Client: The target is antibiotic biosynthesis monooxygenase from Burkholderiales, and the binder is a nanobody, each chain numbered sequentially.
Target sequence: MTPGCTIIGNIHGRPEKREALLALLQTFITPTRQEPGCIEYQFHVSAGDPNHFMFYENWDSREVLAQHLAMPYLQPMIEREHELLARPVHIVHFEMLAPLQAVHPTDAPDGTNRADR
Starting binder sequence: QVQLQESGGGLVQAGGSLRLSCAASEHPSYASAVGWFRQAPGKEREFVAAIIGYNSETYYADSVKGRFTISRDNAKRTQYLQMSSLKPEDTAVYYCAAVKNFLYEDDLDKMDYWGQGTQVTVSS

Predicted structure:
Amino acid sequence: MTPGCTIIGNIHGRPEKREALLALLQTFITPTRQEPGCIEYQFHVSAGDPNHFMFYENWDSREVLAQHLAMPYLQPMIEREHELLARPVHIVHFEMLAPLQAVHPTDAPDGTNRADR
Amino acid sequence: QVQLQESGGGLVQAGGSLRLSCAASEHPSYASAVGWFRQAPGKEREFVAAIIGYNSETYYADSVKGRFTISRDNAKRTQYLQMSSLKPEDTAVYYCAAVKNFLYEDDLDKMDYWGQGTQVTVSS
Repeated sequence: MTPGCTIIGNIHGRPEKREALLALLQTFITPTRQEPGCIEYQFHVSAGDPNHFMFYENWDSREVLAQHLAMPYLQPMIEREHELLARPVHIVHFEMLAPLQAVHPTDAPDGTNRADR
Repeated sequence: QVQLQESGGGLVQAGGSLRLSCAASEHPSYASAVGWFRQAPGKEREFVAAIIGYNSETYYADSVKGRFTISRDNAKRTQYLQMSSLKPEDTAVYYCAAVKNFLYEDDLDKMDYWGQGTQVTVSS
């Protein structure tokens, strides 16, 4: 079984566009968590910079991650990059060297995708 | 279908600089990779530079490291090759290339889309 993969998506918004950027970024959360192979999709803001947002993402494989990154609903971020962002999106890729911690046996309902946790 | 169109080629003296641009007909995805390749007459096409993982990593052929810089402006659907300290051996047709739907890959020759090429000639 191929180990999963992780990305960190760094997003640096223009201060004057924070509300519009947040509205857009929030639209990604539910659809992404419902994609096959999404293990984890978490949305953060930097503790030190209110305009620095970060997505922490775990995916079953490189193939499903590539499918996610190609989704049309992400295109507005690319198209509106100059409007909303102070600098381009920066995605950092990692390979998992340690397996994900096993969940408690009763935490996994009937085999549905757990991406929305 | 992605169409790529290079511009910015021409004649330049050795030691000079030139910036190549490549416009794409479609916005990339976050899975995209872009690259530049070149081919001198009678030689095989060779890798020059690439950006993979959207903007995560850049790679350069040994022959151009420190002299060439690849960049992209994805909102404008454009990639660039800034060439400095040009030498006569850099004379070639330069092709831009892209993969729309990703790879992490270690084989940078597997681009899906190619431009028509632009001539760069470096005089001694």

Consultant: Every structure and binding verdict here comes from computation; nothing has been measured in a laboratory.

Client: Say whether Y30W/S56L/E105N raises predicted binding. In the binder, Y30 sits among target residues L69, L74, M77, I78, V89 and I91 and shares a backbone-to-backbone H-bond with L69. The S56 side chain H-bonds to the backbone of target I91, and E105 lightly touches target R62.

Consultant: It doesn't; the predictions lower it by a large margin, and the incumbent stays. The modelled placement is too uncertain to read new contacts from. One plausible factor is that leucine at 56 cannot make serine's side-chain H-bond, but the three swaps are not separated.

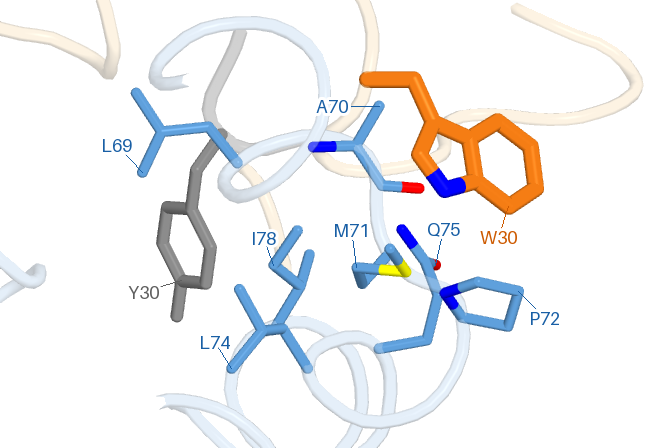
Y30W, with the variant laid onto the earlier design's pose: old side chain gray, new one orange, and target residues L69, A70, M71, P72, L74, Q75 and I78 blue. These views use one predicted model apiece and draw its polar contacts as dashes; the discussion ignores those that don't recur across predictions.

Client: Any predicted binding penalty from A31G/Y104R/E105P? Binder A31 rests on target L69. Y104 lies against target R62, L65 and H93, with an H-bond to H93, while E105 only brushes R62.

Consultant: Yes, a plain penalty is predicted, so the incumbent stays. R104 forms a salt bridge with target E63 but also sits near R62, another positive charge. That repulsion may offset the gain. G31 keeps only slight contact with L69, P105 has no steady partner, and S56 loses its H-bond to I91.

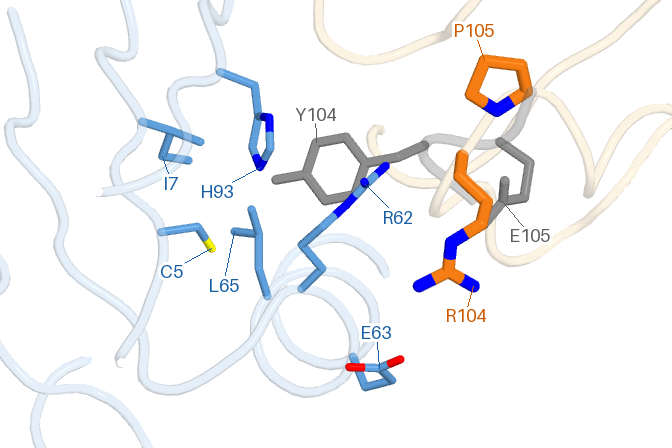
Y104R and E105P beside target residues C5, I7, R62, E63, L65 and H93.

Client: Describe how the N55D/E57S candidate is predicted to bind compared with the incumbent. Binder N55 lightly touches target P88, V89 and H90; E57 has no steady contact.

Consultant: It is predicted to bind far more weakly, and the incumbent stays. No reliable placement emerges, so the contacts don't explain the drop. D55 does add a negative charge where a neutral side chain had been, which may matter.

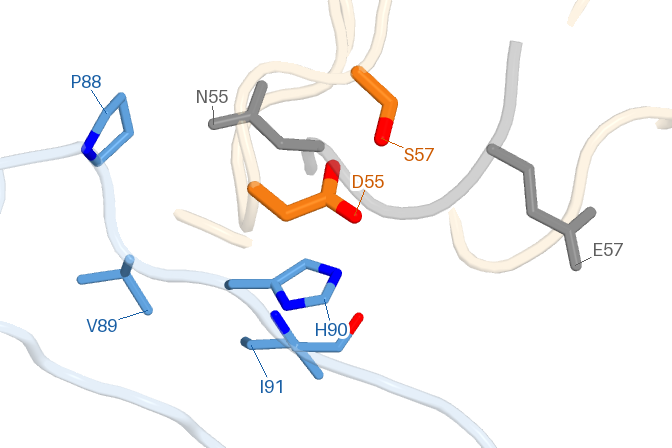
N55D and E57S near target residues P88, V89, H90 and I91.

Client: What happens to predicted binding when the binder carries P28L/Y30F? P28 makes a backbone H-bond to target Q75 and rests on I78. Y30 fills the L69, L74, M77, I78, V89 and I91 pocket described earlier.

Consultant: Binding probably deteriorates, and by a lot; the incumbent stays. The new contacts cannot be trusted. Both replacements are hydrophobic, as this surface would seem to allow, so side-chain chemistry offers no clear reason.

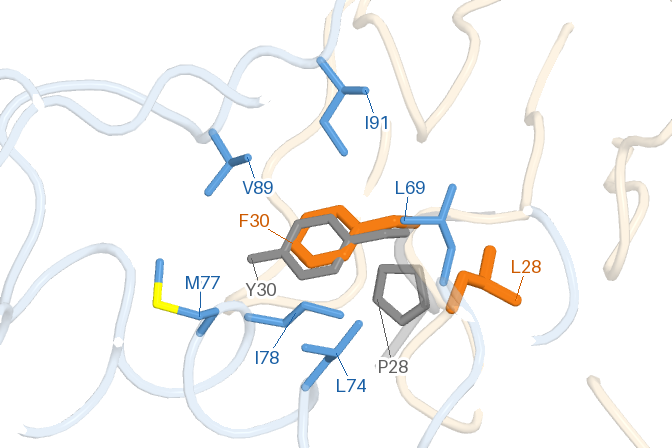
Y30F and P28L, with target residues L69, L74, M77, I78, V89 and I91.

Client: Would G53A/S56Y/F102Y likely compromise the binder's predicted hold on the target? G53 lightly touches target I91 and H93, S56 H-bonds to the I91 backbone, and F102 rests on target A66.

Consultant: Yes, a plain loss is predicted, and the incumbent stays. Y56 reaches target E81 and P88, H-bonding to E81, but the I91 bond goes. Y102 loses its steady hold on A66, and A53 has none either. Tyrosine's extra polarity may suit the spot beside A66 less well, though the swaps came together.

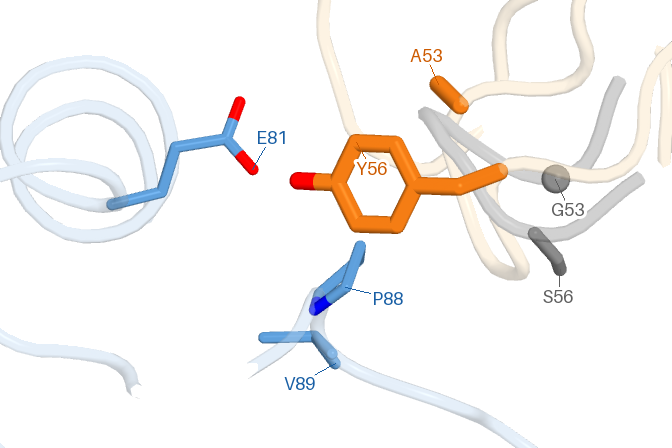
S56Y and G53A in the new pose, with the old binder laid onto it, beside target residues E81, P88 and V89.

Client: Is the Y30L/Y54S/Y104L candidate a stronger predicted binder than the incumbent? Y30 occupies the hydrophobic pocket, Y54 rests on target I78, and Y104 contacts R62, L65 and H93, H-bonding to H93.

Consultant: No, it is predicted to be much weaker, and the incumbent stays. Its placement is unreliable. All three swaps remove an aromatic ring, so lost aromatic contact is a reasonable inference, without showing which loss matters most.

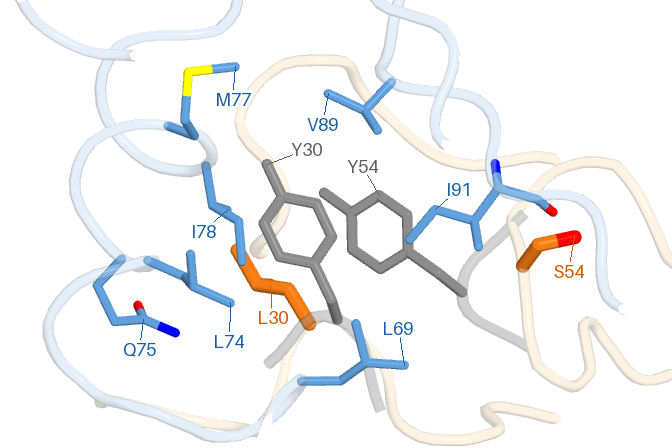
Y30L and Y54S, with the variant laid onto the earlier design's pose, near target residues L69, L74, Q75, M77, I78, V89 and I91.

Client: Say whether P28D/Y54N raises predicted binding. P28 has its backbone H-bond to target Q75, and both P28 and Y54 rest on target I78.

Consultant: It doesn't; a large drop is predicted, and the incumbent stays. No dependable contacts can be listed. Both new side chains are more polar, and D28 is charged, which probably suits hydrophobic I78 poorly.

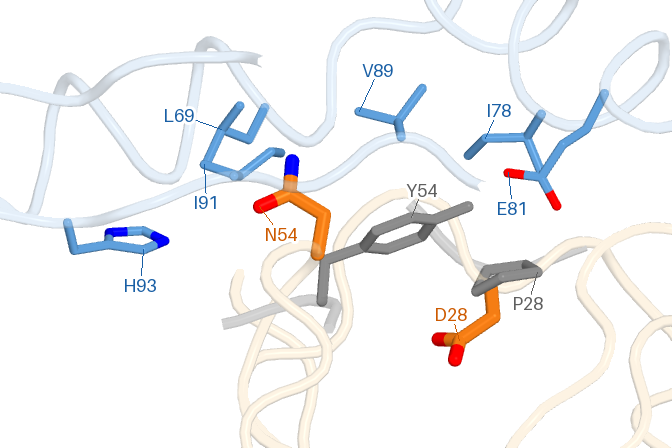
Y54N and P28D, with the variant laid onto the earlier design's pose, beside target residues L69, I78, E81, V89, I91 and H93.

Client: Any predicted binding penalty from P28W/A31Y/S56M? P28 contacts target Q75 and I78, A31 rests on L69, and S56 H-bonds to the I91 backbone.

Consultant: Yes, a large one, so the incumbent stays. The model settles on no trustworthy arrangement. All three side chains grow, and crowding is a possible cause, especially where A31 had been small.

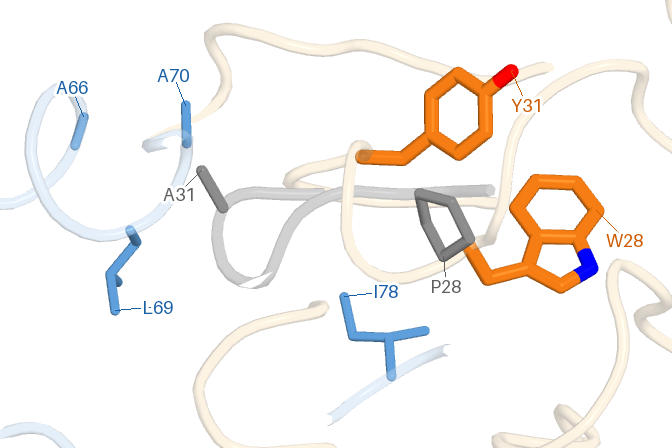
A31Y and P28W, with the variant laid onto the earlier design's pose, near target residues A66, L69, A70 and I78.

Client: Describe how the A31S/Y54F/S56K candidate is predicted to bind compared with the incumbent. A31 touches target L69, Y54 touches I78, and S56 bonds to the I91 backbone.

Consultant: It is predicted to bind far more weakly; the incumbent stays. Its contacts remain unresolved. S31 and F54 are modest changes, whereas K56 replaces a small neutral side chain with a long, positively charged one. That may be disruptive, but nothing isolates it.

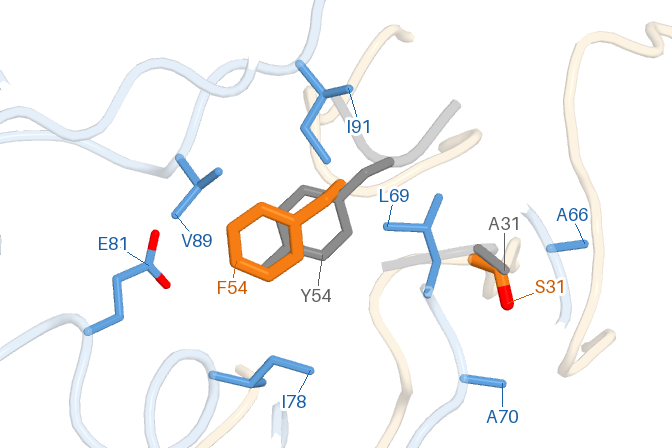
Y54F and A31S with target residues A66, L69, A70, I78, E81, V89 and I91.

Client: What happens to predicted binding when the binder carries A31G/N55D/Y104F? A31 rests on target L69, N55 grazes P88, V89 and H90, and Y104 contacts R62, L65 and H93, including an H-bond to H93.

Consultant: Binding probably deteriorates, plainly rather than drastically, and the incumbent stays. G31 gains a backbone-to-backbone H-bond with L69, but D55 loses steady contact. F104 keeps only R62; lacking tyrosine's hydroxyl, it cannot replace the side-chain H-bond to H93, a likely contributor.

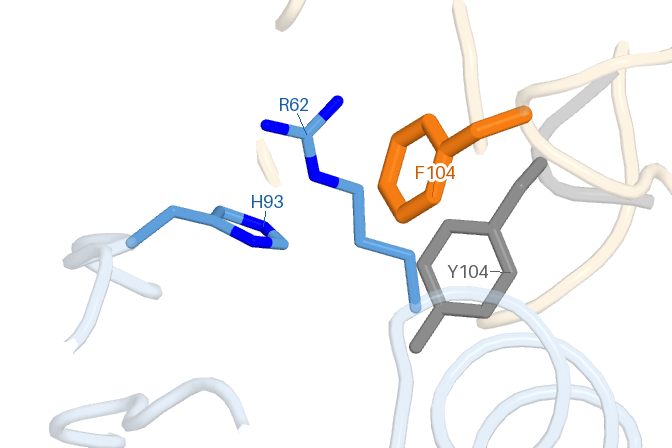
Y104F in the new pose, with the old binder laid onto it, beside target residues R62 and H93.

Client: Would Y54W/N55S likely compromise the predicted hold? Y54 rests on target I78, and N55 lightly touches P88, V89 and H90.

Consultant: Yes, severely, according to the predictions; the incumbent stays. No firm contacts can be assigned. W54 is still aromatic but larger, so size may be a problem, though N55S could equally contribute.

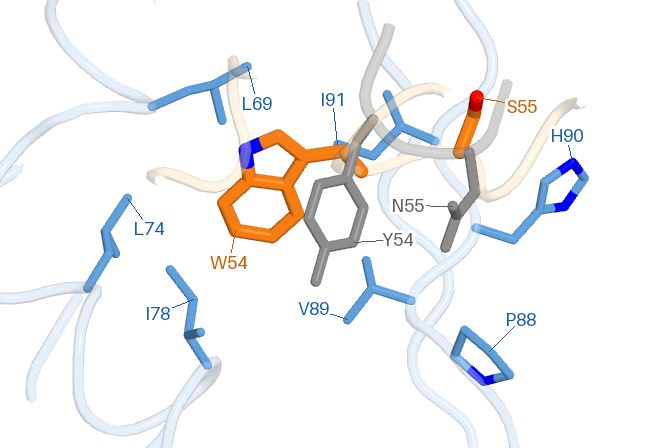
Y54W and N55S near target residues L69, L74, I78, P88, V89, H90 and I91.

Client: Is the S29Y/N55L/Y104Q candidate a stronger predicted binder than the incumbent? S29 rests on target A70, N55 grazes P88, V89 and H90, and Y104 contacts R62, L65 and H93.

Consultant: No, it is predicted to be much weaker, and the incumbent stays. The placement is again unreliable. Y29 puts a bulky ring where a small side chain met A70, while Q104 gives up an aromatic one; either could hurt.

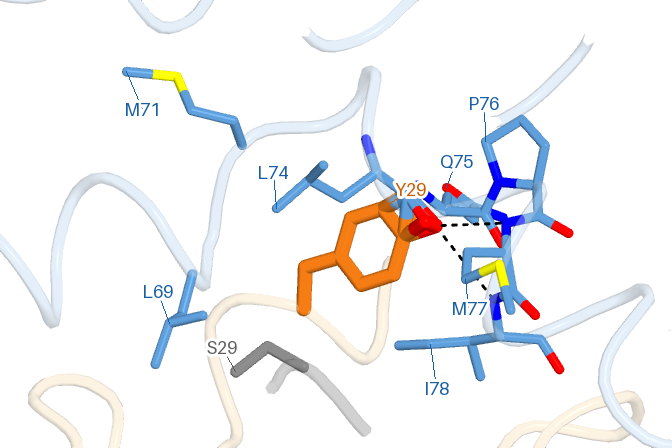
S29Y with target residues L69, M71, L74, Q75, P76, M77 and I78.

Client: Say whether Y30F/D109S raises predicted binding. Y30 sits in the hydrophobic pocket with its backbone bond to target L69; D109 has no steady target contact.

Consultant: It does, plainly, and this candidate becomes the incumbent. F30 keeps every listed contact of Y30, suggesting the hydroxyl is dispensable there. S109 still touches nothing steadily. Elsewhere, Y54 reaches target V89, L103 meets E63, and E105 forms a salt bridge with R62. The gain cannot be assigned to either swap alone.

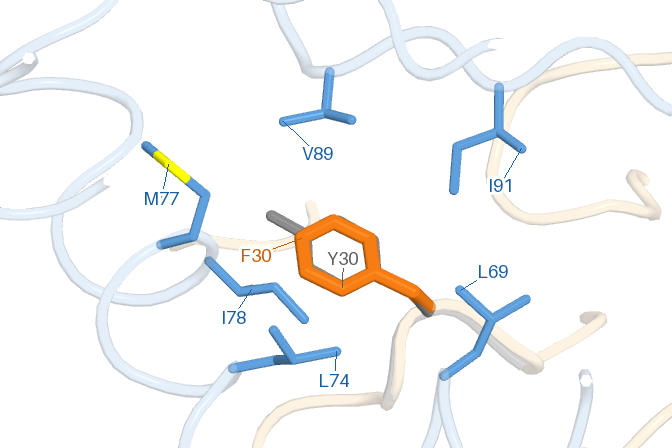
Y30F among target residues L69, L74, M77, I78, V89 and I91.

Client: Any predicted binding penalty from F30I/Y104I on this new incumbent? F30 fills the same pocket, and Y104 now rests on target R62 and H93.

Consultant: Yes, a large penalty, so the incumbent with F30 and S109 stays. The new contacts are not dependable. Isoleucine is hydrophobic but not aromatic, so losing two rings may be the trouble.

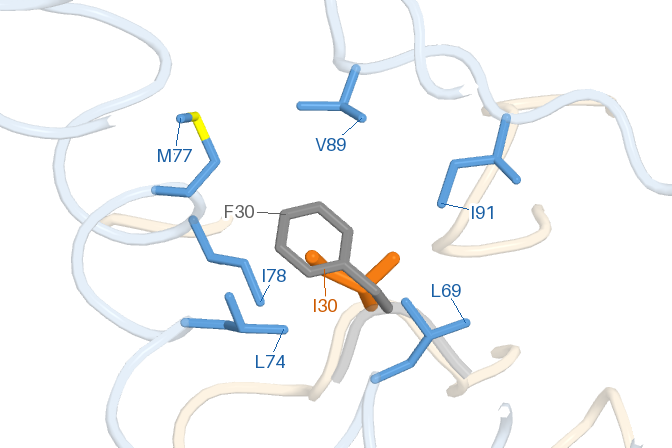
F30I with target residues L69, L74, M77, I78, V89 and I91.

Client: Describe how the P28L/A31G/V34M candidate is predicted to bind compared with the incumbent. P28 has a backbone H-bond to target Q75, A31 rests on A66 and L69, and V34 has no steady target contact.

Consultant: It is predicted to bind far more weakly, and the incumbent stays. L28 only grazes Q75 and I78, G31 only grazes L69, and M34 contacts nothing steadily. H27 gains I78, but Y104 loses H93 and E105 loses its R62 salt bridge. Those losses fit the decline without identifying the swap responsible.

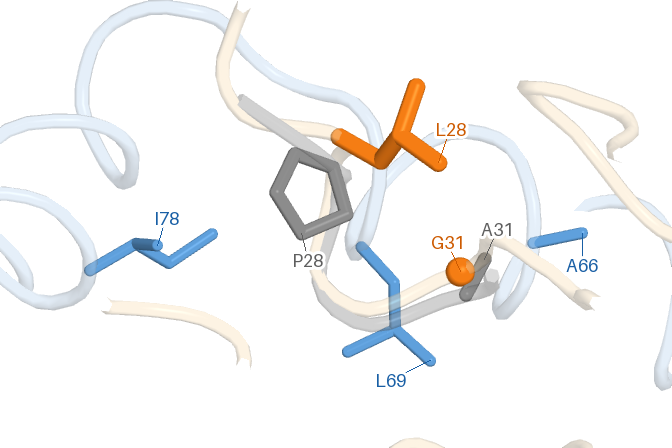
A31G and P28L near target residues A66, L69 and I78.

Client: What happens to predicted binding when the binder carries A31G/N55D/D106R? A31 rests on target A66 and L69, the N55 side chain H-bonds to the V89 backbone, and D106 has no steady contact.

Consultant: Binding probably deteriorates, plainly, and the incumbent stays. G31 barely reaches L69, D55 loses the V89 bond, and R106 finds no steady partner. Losing asparagine's H-bond is a plausible reason, but not an isolated one.

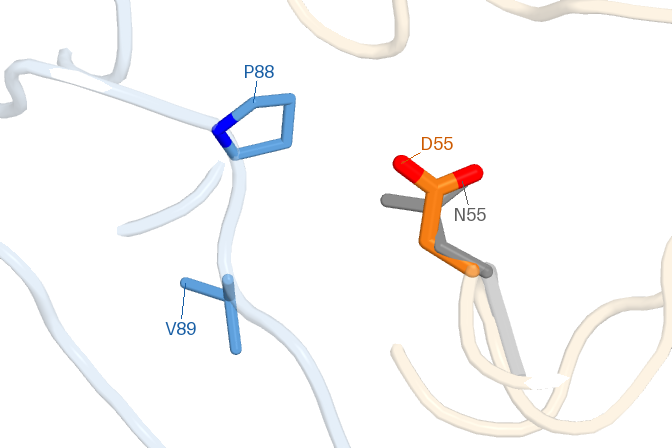
N55D beside target residues P88 and V89.

Client: Would P28L/A31G/E105F likely compromise the predicted hold? P28 bonds through its backbone to target Q75, A31 rests on A66 and L69, and E105 contacts R62 through a salt bridge.

Consultant: Unlikely; the hold would probably tighten, plainly, and this candidate becomes the incumbent. The pose shifts. L28 keeps the Q75 bond, G31 pairs backbone to backbone with L69, and H27 gains Q75 and I78. Y54 moves from I78 and V89 to L69. F105 has no steady contact and gives up the salt bridge, so its role is unexplained. P28L/A31G also appeared with V34M and fared badly, so that pair alone does not guarantee a gain.

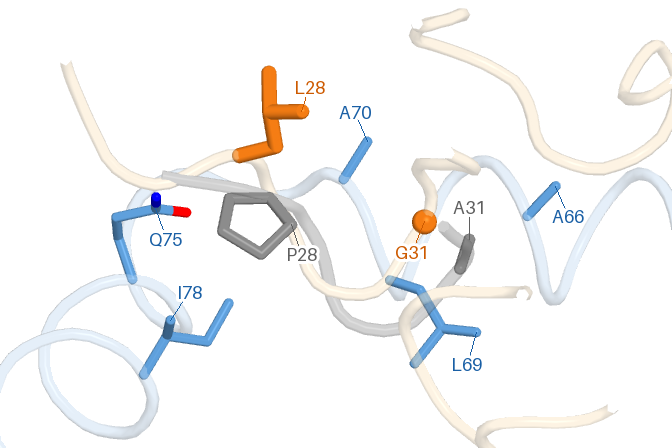
A31G and P28L with target residues A66, L69, A70, Q75 and I78.

Client: Which design is best overall, and what does this target want from a binder?

Consultant: The best is this latest incumbent, carrying P28L/Y30F/A31G/E105F/D109S and predicted to be far stronger than the start.
Best binder sequence: QVQLQESGGGLVQAGGSLRLSCAASEHLSFGSAVGWFRQAPGKEREFVAAIIGYNSETYYADSVKGRFTISRDNAKRTQYLQMSSLKPEDTAVYYCAAVKNFLYFDDLSKMDYWGQGTQVTVSS

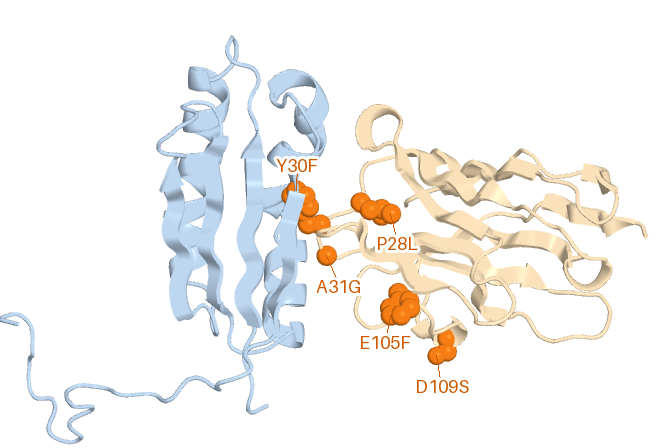
The whole final complex, with the target pale blue, the binder pale orange and the side chains that differ from the start shown as orange spheres.

Consultant: The predictions favor an aromatic residue at binder position 30, set among target L69, L74, M77, I78 and V89. Phenylalanine and tyrosine make the same contacts there; tryptophan, leucine and isoleucine appear only in losing combinations. Position 31 should stay small: glycine can pair with the L69 backbone, but it also appears in several losers. Leucine at 28 can work, with its backbone bonded to Q75, yet its record is mixed; aspartate and tryptophan only lose.

Keep Y54, which in the best design meets L69, I91 and H93 and H-bonds to H93. Keep F102 against A66 and L103 against R62 and E63. S29 suits A70, and the predictions also favor retaining G53, N55, S56 and Y104, since every replacement tried there loses, always alongside other swaps. At 105, phenylalanine succeeds without a steady contact, so a salt bridge to R62 seems optional.

Avoid bulk at 29 and 31, charge at 28, and positive charge at 104 near R62. These are cautions rather than rules, because no swap was tested alone.